The target is a DUF559 domain-containing protein from Eggerthellaceae, and the sequence used here may be one domain of it. Its site is a largely helical surface, bordered by loops and a short stretch of strand. The binder is an 82-residue minibinder that faces this surface mainly with its beta strands.

Target sequence: MGDDVYACSPAFAFTRSAVELDFAELVLLGYEITGSYRLDSNSEQGFFSAPPLVSHSALVSVSSQGNLLGANKAENALRFVSSGSASPMESALAMLLSMPKAKGGYGLPSPQLNAAVEVPKGDWRVAYGRQFRCDLLWPTASLCVEYDSDMFHTGSQKIAHDARRRNALSSLGFTVITATKSQVTSIPGLDQLAYQVAKGLGVRLRMERVNRKAQRALLDCAVGGSRSSRQASRISQ

Starting binder sequence: MVIWAFRLQGGRIVIDVAIRNSKGEELPFTFTLTPSEMNPEGFREKIREAEKDLDEDDIDRIVKALEERGIKSTPSVLKIEV

Backbone model:
């Protein structure tokens, strides 16, 4: 029974995909199949919400068995995959921040994605509810990064809602960093964002150790499916 | 046989095949397709390159499965079970 399950499972397919995919592609595939979305070039925003195809633990279980082609590479890639991403840009941002510097990332600790933060009953007034969700969360540092597509920031209600949410998080002791699309899609913007995150985590970021050739390739991999002409012009290098 | 197809950002699709060939051997293998290779001749070329122990009947089964499921227009994840 276990052999048939492994041969037909998405965890087995992911592990074998390591044979064909480079490391960044494999990490990104891990984000996609453990995330709560599916890529779809026919949809308006390029993806739609869907349940995860497979759990992170199931991927680790199959890849750690060691006998499968691609198992070692798959197991290593999974160390850089955080499950539960709600969108391609959340996956891209987590990947860019946490991948090793030699592979073009910033080597920062991996966040929790799309994470719920419980609000103590006495604080409901500032949070307007029992919980809120952070796009990227580092709980031990009380640090939240919110990805803001900025496409719909022109309304006064939206601005007020975002301010109230940010104030609520701050009242609960969280540091909140807003990441814009332009920051995530450019190397100078990423450097600024990574520096802010490193400060919030209390870690030193050795920016000079980032492999910039690998980072260009990582950007192309992680955000190359974007339809933004501005993003495309910045990634093409 | 079971086929998993994963559409990557950038337009490539990775194909994972688990098939028992006409000799009864289990032959798991993987290949990728670019957009220009998403046609029967492209499928056959990549399959032959990826797995030498398939005869043409085995390859035909895979190609037919890919064509019937419309691999060109799939969402990011597709499972084919035959």
């Amino acid at each position: 029974m276990g052999d048939d399950v492994y041969a037909c499972s998405p965890a087995f397919a992911f592990t074998r995909s390591a044979v064909e995919l480079d490391f960044a592609e494999l990490v990104l595939l891990g984000y996609e199949i453990t995330g709560s979305y599916r890529l779809d070039s026919n949809s308006e925003q390029g993806f739609f919400s869907a349940p995860p195809l497979v759990s992170h633990s199931a991927l680790v279980s199959v890849s750690s068995q060691g006998n499968l082609l691609g198992a070692n590479k798959a197991e290593n890639a999974l160390r850089f995959v955080s499950s539960g991403s709600a969108s391609p840009m959340e996956s891209a941002l987590a990947m860019l921040l946490s991948m090793p510097k030699a592979k073009g990332g910033y080597g920062l600790p991996s966040p929790q994605l799309n994470a719920a933060v419980e609000v103590p009953k006495g604080d409901w007034r500032v949070a307007y509810g029992r919980q809120f969700r952070c796009d990227l969360l580092w709980p031990t540092a009380s640090l939240c990064v919110e990805y803001d597509s900025d496409m719909f920031h022109t309304g006064s209600q939206k601005i007020a809602h975002d301010a109230r949410r940010r104030n609520a998080l701050s009242s609960l002791g969280f540091t909140v960093i807003t990441a814009t699309k332009s920051q995530v899609t450019s190397i100078p913007g990423l450097d600024q964002l990574a520096y802010q995150v490193a400060k919030g985590l209390g870690v030193r970021l050795r920016m000079e150790r980032v492999n910039r050739k690998a980072q260009r390739a990582l950007l192309d991999c992680a955000v190359g499916g974007s339809r933004s002409s501005r993003q495309a012009s910045r990634i093409s290098q | 046989m079971v086929i998993w197809a994963f559409r990557l950002q950038g337009g490539r699709i990775v194909i994972d095949v688990a098939i028992r060939n006409s000799k009864g051997e289990e032959l798991p293998f993987t290949f990728t397709l670019t957009p220009s290779e998403m046609n029967p001749e492209g499928f056959r070329e990549k399959i032959r390159e990826a797995e030498k122990d398939l005869d043409e009947d085995d390859i035909d089964r895979i190609v037919k499965a890919l064509e019937e499921r419309g691999i060109k227009s799939t969402p990011s994840v597709l499972k084919i079970e035959v």

All structures here are predicted, and every effect on binding is a model's judgment of the interface, with nothing measured. Each design makes replacements in the baseline, meaning the best binder so far, and is compared with it. The starting binder is the first baseline.

The first design, Q9K/F29E, underperforms in silico by a wide margin. In the baseline, the binder's loop residue Q9 rests against target L28 and L39, while its F29, on strand 3, only grazes target R16. After the replacements, the model cannot place the binder reliably. Trading an aromatic ring for a charge might unsettle the binder's sheet, but the two replacements cannot be separated.

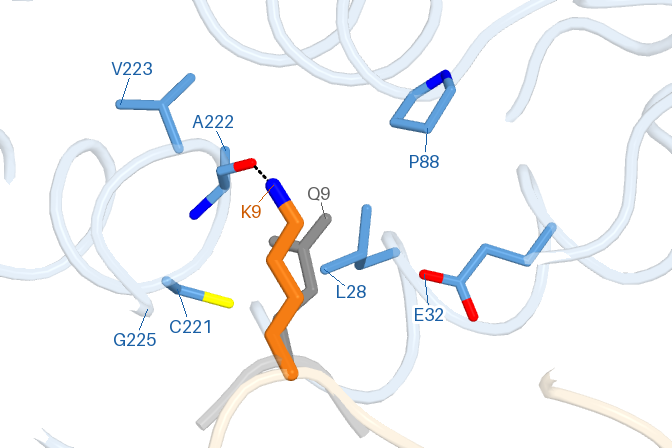
Q9K near target L28, E32 and A222, with the old side chain in gray, the new one in orange and target residues in blue. The close-ups each come from a single predicted structure, whose polar contacts are dashed; only those that persist from model to model count as bonds in the text.

With R12P, computed binding goes down sharply. Binder R12, on strand 2, forms a salt bridge with target E25, and the proline variant has no dependable pose. Proline removes both the positive charge and a backbone NH, so the loss could come from the missing bridge, a distorted strand or both.

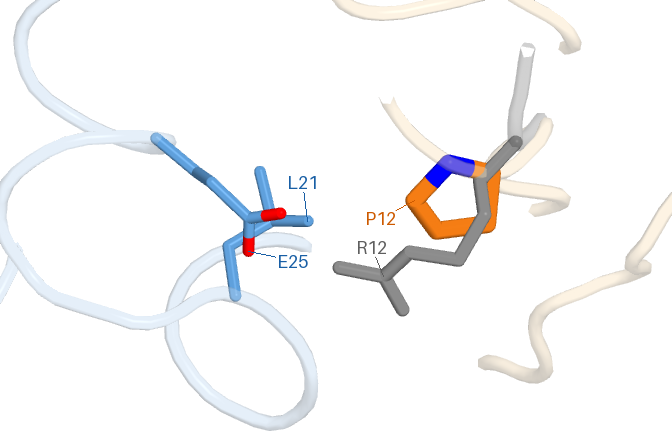
R12P laid onto the earlier design's pose, beside target L21 and E25.

F6Y/F29Y is a large predicted loss. Binder F6, on strand 1, sits against a nonpolar patch made of target A13, L29 and I33, whereas binder F29 is peripheral to the site. Each ring gains just a hydroxyl, yet the placement becomes uncertain. A polar group may be poorly accommodated in that patch, though F29Y could also contribute.

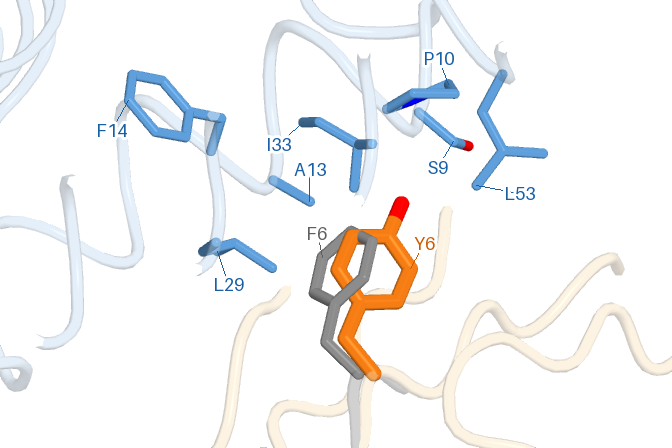
F6Y with target A13, F14, L29 and I33 around it.

Q9R outperforms the starting binder in silico. Where the binder's glutamine simply touches target L28 and L39, arginine keeps L28, reaches target A222, forms a salt bridge with target E32 and donates hydrogen bonds to the backbone of target A222 and V223. Its long side chain and spread of hydrogen-bond donors probably suit this cluster of oxygen atoms. Q9R becomes the baseline.

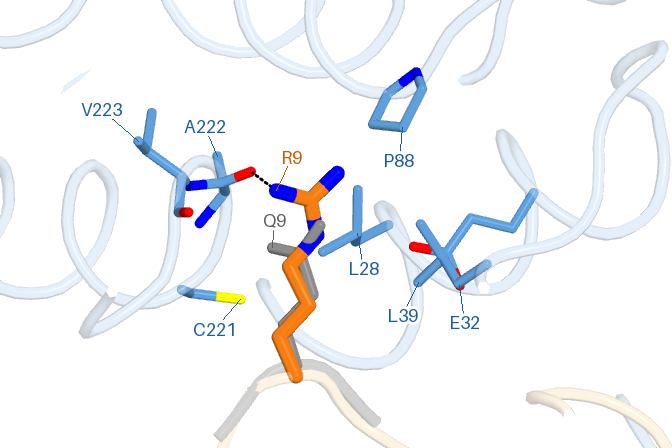
Q9R among target L28, E32, A222 and V223.

W4L/F6Y is much less likely to bind, by the model. Binder W4, on strand 1, hydrogen-bonds to the backbone of target C8 and covers target S9, P10, A13 and L53. Leucine is smaller and has no side-chain donor, and the model finds no settled pose for the pair. Since F6Y is present too, the cost of losing tryptophan alone is unknown.

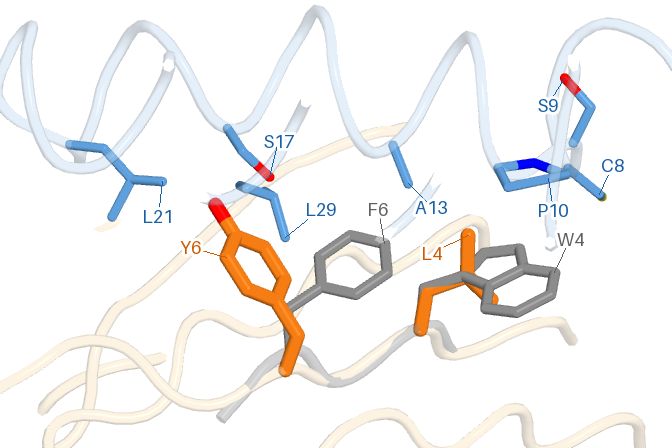
W4L/F6Y superimposed on the earlier design's pose, near target C8, P10, A13 and L29.

Computed binding also falls steeply with F6L/R12F. Leucine at binder position 6 stays nonpolar but offers less surface to target A13, L29 and I33, while phenylalanine at binder position 12 cannot form a salt bridge with target E25. No reliable complex emerges, and either replacement could be responsible.

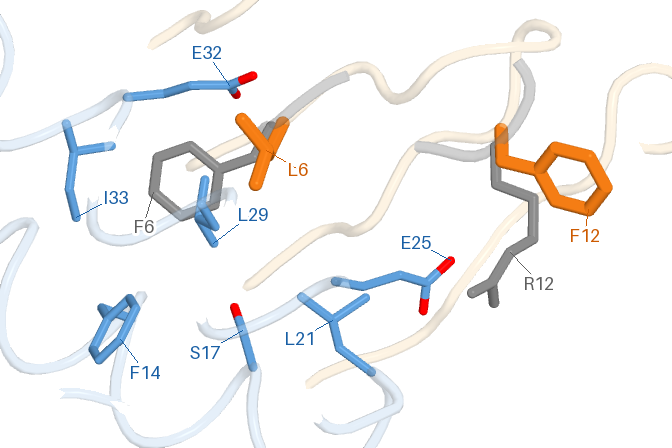
F6L/R12F laid onto the earlier design's pose, with target L21, E25, L29 and I33.

The design F6V/S73Y underperforms heavily in silico. Binder S73 is a loop residue that only brushes target N42, and binder F6 is well engaged with the nonpolar patch. The variant's placement is unresolved. Valine may be too short to fill the space phenylalanine occupies, although a bulky tyrosine in the loop could add trouble of its own.

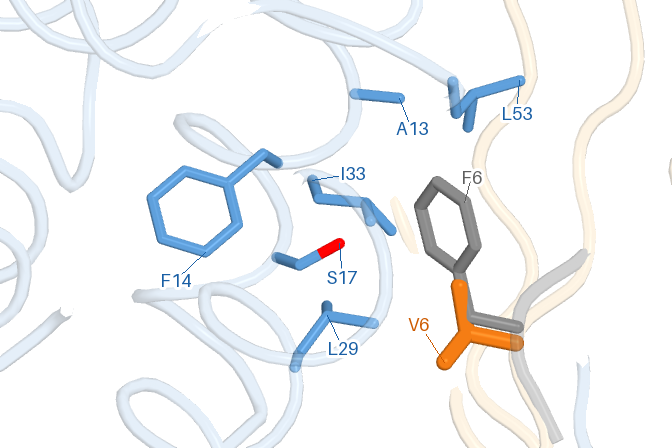
F6V shown in the earlier design's pose, facing target A13, L29 and I33.

P28S/T32V leaves computed binding essentially unchanged. Both positions lie on the binder's strand 3. Serine keeps proline's contact with target R16 and adds a hydrogen bond to it, and valine, close to threonine in shape, still touches target E20. The extra hydrogen bond brings no evident net benefit, perhaps because water competes for it. The baseline remains Q9R.

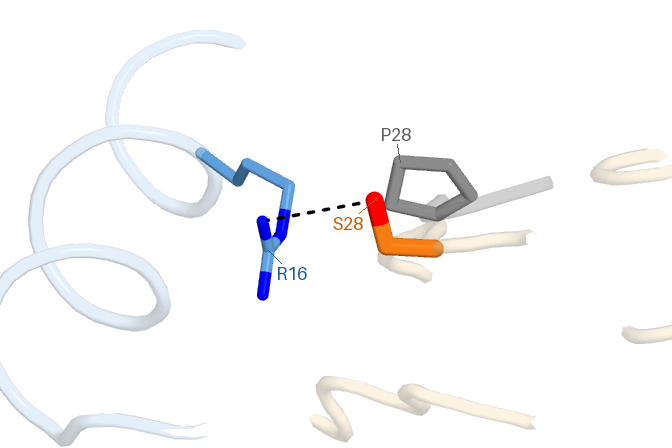
P28S next to target R16.

For D16E, the model predicts a large loss. Binder D16, on strand 2, lies against target A13 and R16 and makes a salt bridge with that arginine. Glutamate keeps the charge and adds only a methylene group, but the model can no longer dock the binder with confidence. This suggests that the position depends on the reach of the acid as well as its charge.

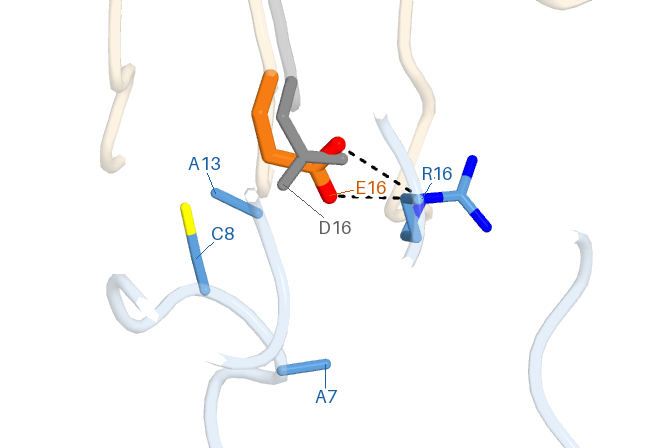
D16E near target C8, A13 and R16.

P35E performs about as well as the baseline in silico. Neither proline nor glutamate at this binder loop position makes a lasting contact with the target. Elsewhere, binder L8 picks up target E25 and L29, binder R9 trades contact with target L28 and A222 for P88, and binder V14 loses target S17. These shifts bring no net change, and the replacement is not kept.

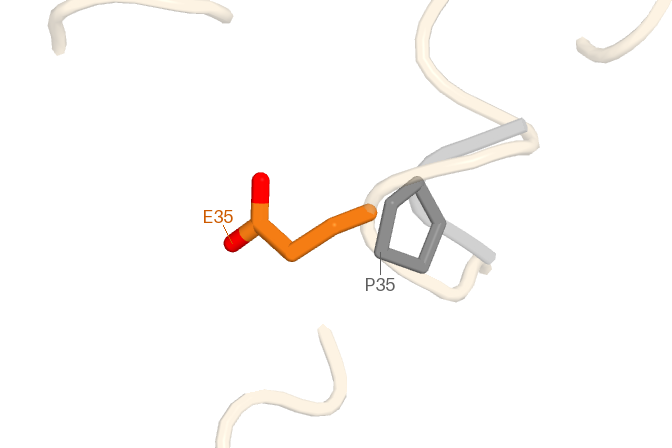
P35E, with no target residue close enough to be drawn.

With L8F/P28A, the binder is far less likely to bind, by the model. On binder strand 1, phenylalanine keeps leucine's contact with target L21 and adds E25, while alanine at binder position 28 still touches target R16. However, the pose shifts, and binder R9 loses target L28 and A222, including its hydrogen bond to the A222 backbone. The larger ring may displace the neighboring loop, though this pair alone cannot establish that.

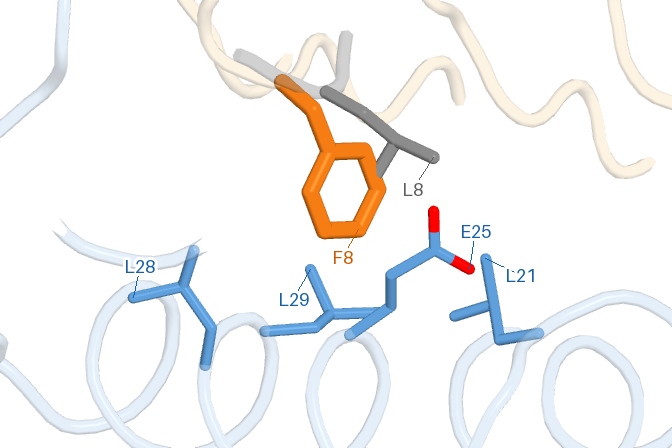
L8F beside target L21, E25, L28 and L29.

V14P brings a steep drop in computed binding. Binder V14, on strand 2, nestles against target S17 and L21, and with proline there the model offers no trustworthy arrangement. Valine favors strands, whereas proline interrupts their backbone hydrogen bonding, so a disturbed sheet may compound the loss of a close nonpolar fit.

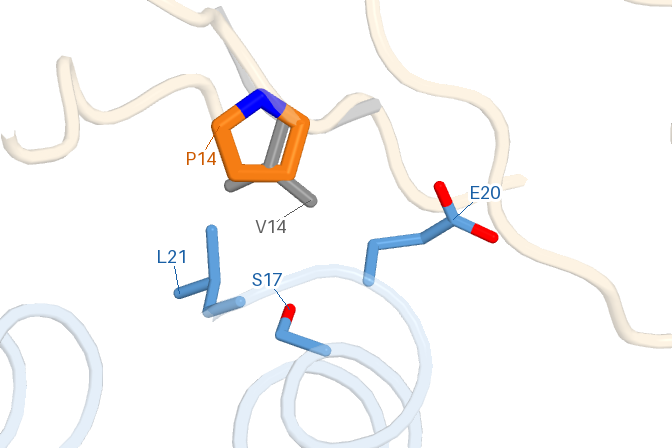
V14P overlaid on the earlier design's pose, near target S17, E20 and L21.

T32I underperforms the baseline in silico, and by a lot. Isoleucine touches target E20 just as threonine does, but the binder shifts, and its V2 contact and W4 hydrogen bond with target C8 both disappear. Valine was tolerated here alongside P28S, so the added bulk is a likelier cause than the missing hydroxyl. A small change on one strand can apparently loosen contacts on another.

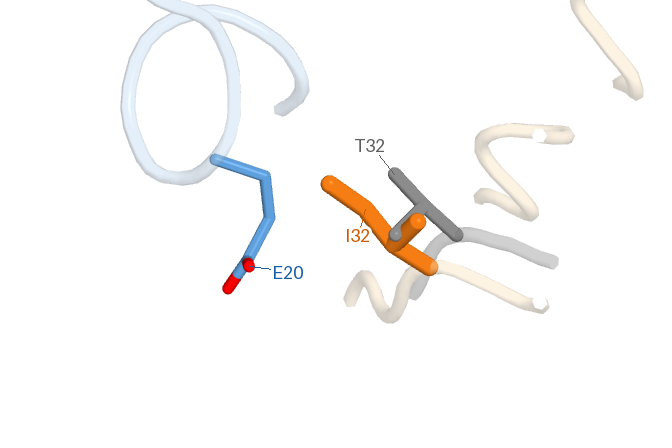
T32I against target E20.

V14K is a large predicted loss. The binder adopts a different pose, in which the lysine lies against target R216, close to a like charge, instead of meeting target S17 and L21 as valine does. A long, charged side chain probably fits the original spot poorly. The proximity to R216 may be a consequence of that relocation more than its cause.

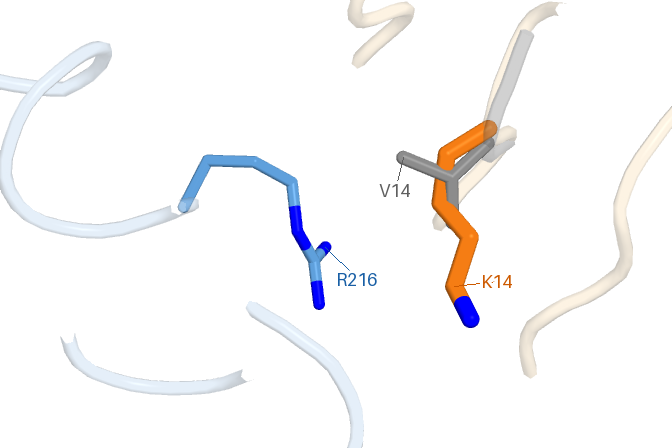
V14K near target R216, with the old binder laid onto the new pose.

The model rates F6N much less likely to bind. A small polar amide replaces the binder ring that covers target A13, L29 and I33, and no convincing pose remains. Because this replacement stands alone, it shows directly that the prediction is sensitive to position 6. Together with the paired designs carrying tyrosine, leucine or valine, it suggests that the patch prefers a large, wholly nonpolar ring.

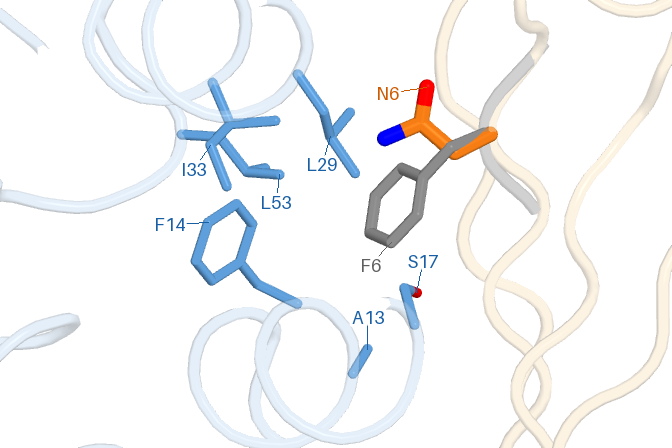
F6N placed on the earlier design's pose, among target A13, F14, L29 and I33.

Computed binding goes far down with D16W. Tryptophan still touches target A13 and R16, but the salt bridge is gone. Binder V2 loses its contact with target C8, binder W4 its hydrogen bond there, and binder L8 its contact with target L21. New contacts from binder L8 to target E25 and L29, and a hydrogen bond from binder R9 to the target P88 backbone, do not compensate. As with glutamate, the side chain may simply be too big, and here it also lacks the charge.

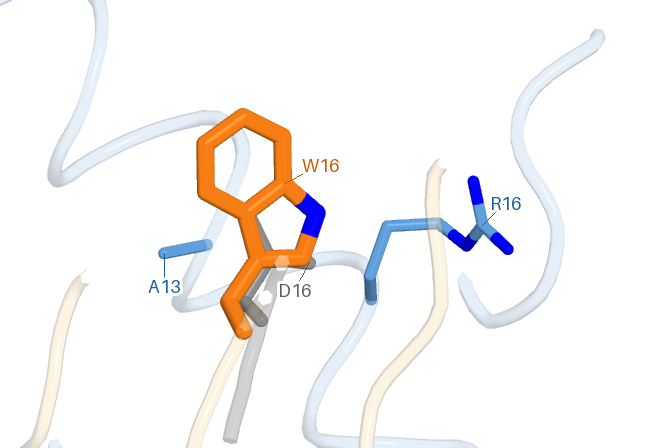
D16W against target A13 and R16.

R12K/A18V is a predicted gain. Both replacements lie on the binder's strand 2. Lysine preserves the salt bridge with target E25 and also rests against that residue, while valine presents a larger nonpolar side chain than alanine to target C8. Binder L8 adds contacts with target E25 and L29, and binder R9 with target L39. A snugger fit along the sheet is a plausible explanation, but neither replacement can be credited alone. Both join Q9R in the new baseline.

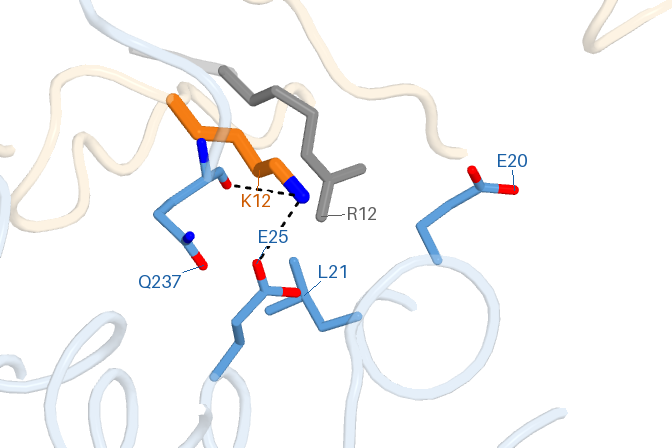
R12K near target E20, L21 and E25.

P28A/G42S makes no appreciable difference to computed binding. Alanine maintains the contact with target R16, and binder position 42, in helix 1, has no persistent target contact as either glycine or serine. Binder R9 no longer leans on target A222, nor binder T30 on target E20, at little apparent cost. The baseline stays. The tolerance of P28A here points toward L8F as the source of the earlier loss, although the backgrounds differ.

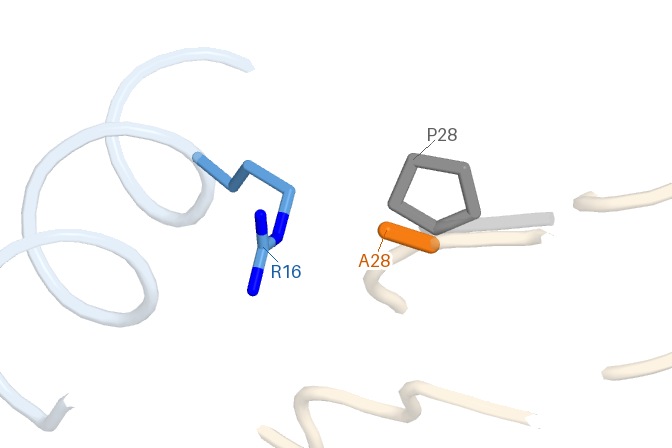
P28A beside target R16.

The best design overall is Q9R/R12K/A18V. It outperforms the starting binder in silico by a wide margin, and the model is confident in its interface.

Final binder sequence: MVIWAFRLRGGKIVIDVVIRNSKGEELPFTFTLTPSEMNPEGFREKIREAEKDLDEDDIDRIVKALEERGIKSTPSVLKIEV

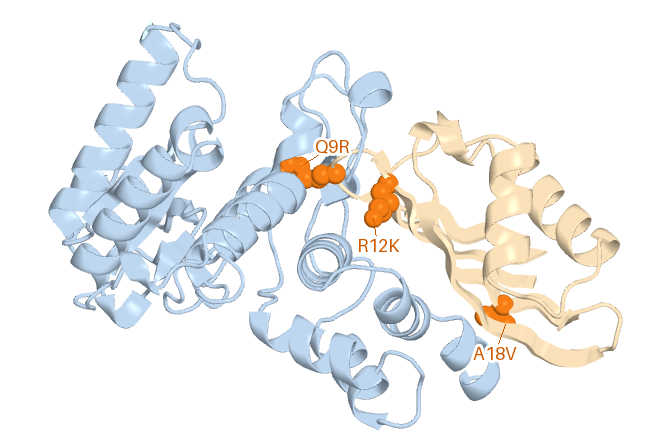
The whole final complex, with the target in pale blue, the binder in pale orange and the side chains that differ from the start as orange spheres.

The predictions favor a binder that lays a closely fitted nonpolar sheet across this target's helices. Binder F6 belongs over target A13, L29 and I33, and every design that replaces it fares much worse in silico. Binder W4 supplies a broad ring and a hydrogen bond to the target C8 backbone, though it is only replaced as part of a pair. Moderate nonpolar side chains suit binder L8 and V14 around target L21, and valine is compatible with binder position 18 beside target C8. Binder V2 on target C8, S76 hydrogen-bonded to the target L39 backbone, and V77 against target R38 and L53 persist from start to finish, but their importance is untested.

Around that core, the model prefers well-placed charges: a short acid, aspartate, at binder position 16 for target R16, and a positive residue at position 12 for target E25, with lysine in the best design. Arginine at binder position 9 is the only replacement that gives a predicted gain by itself. Its partners vary, and in the final complex it hydrogen-bonds to target S226 and the backbone of P88 and A222 without the earlier E32 salt bridge, so its reach and donors may matter more than any one pairing.

Binder positions 28, 35 and 42 accept the replacements tried with little predicted effect. The predictions argue against proline at binder positions 12 and 14, lysine at 14, a smaller or more polar residue at 6, and extra bulk at 16, 32 and probably 8, where a larger side chain can keep its local contacts while the binder loses its hold elsewhere.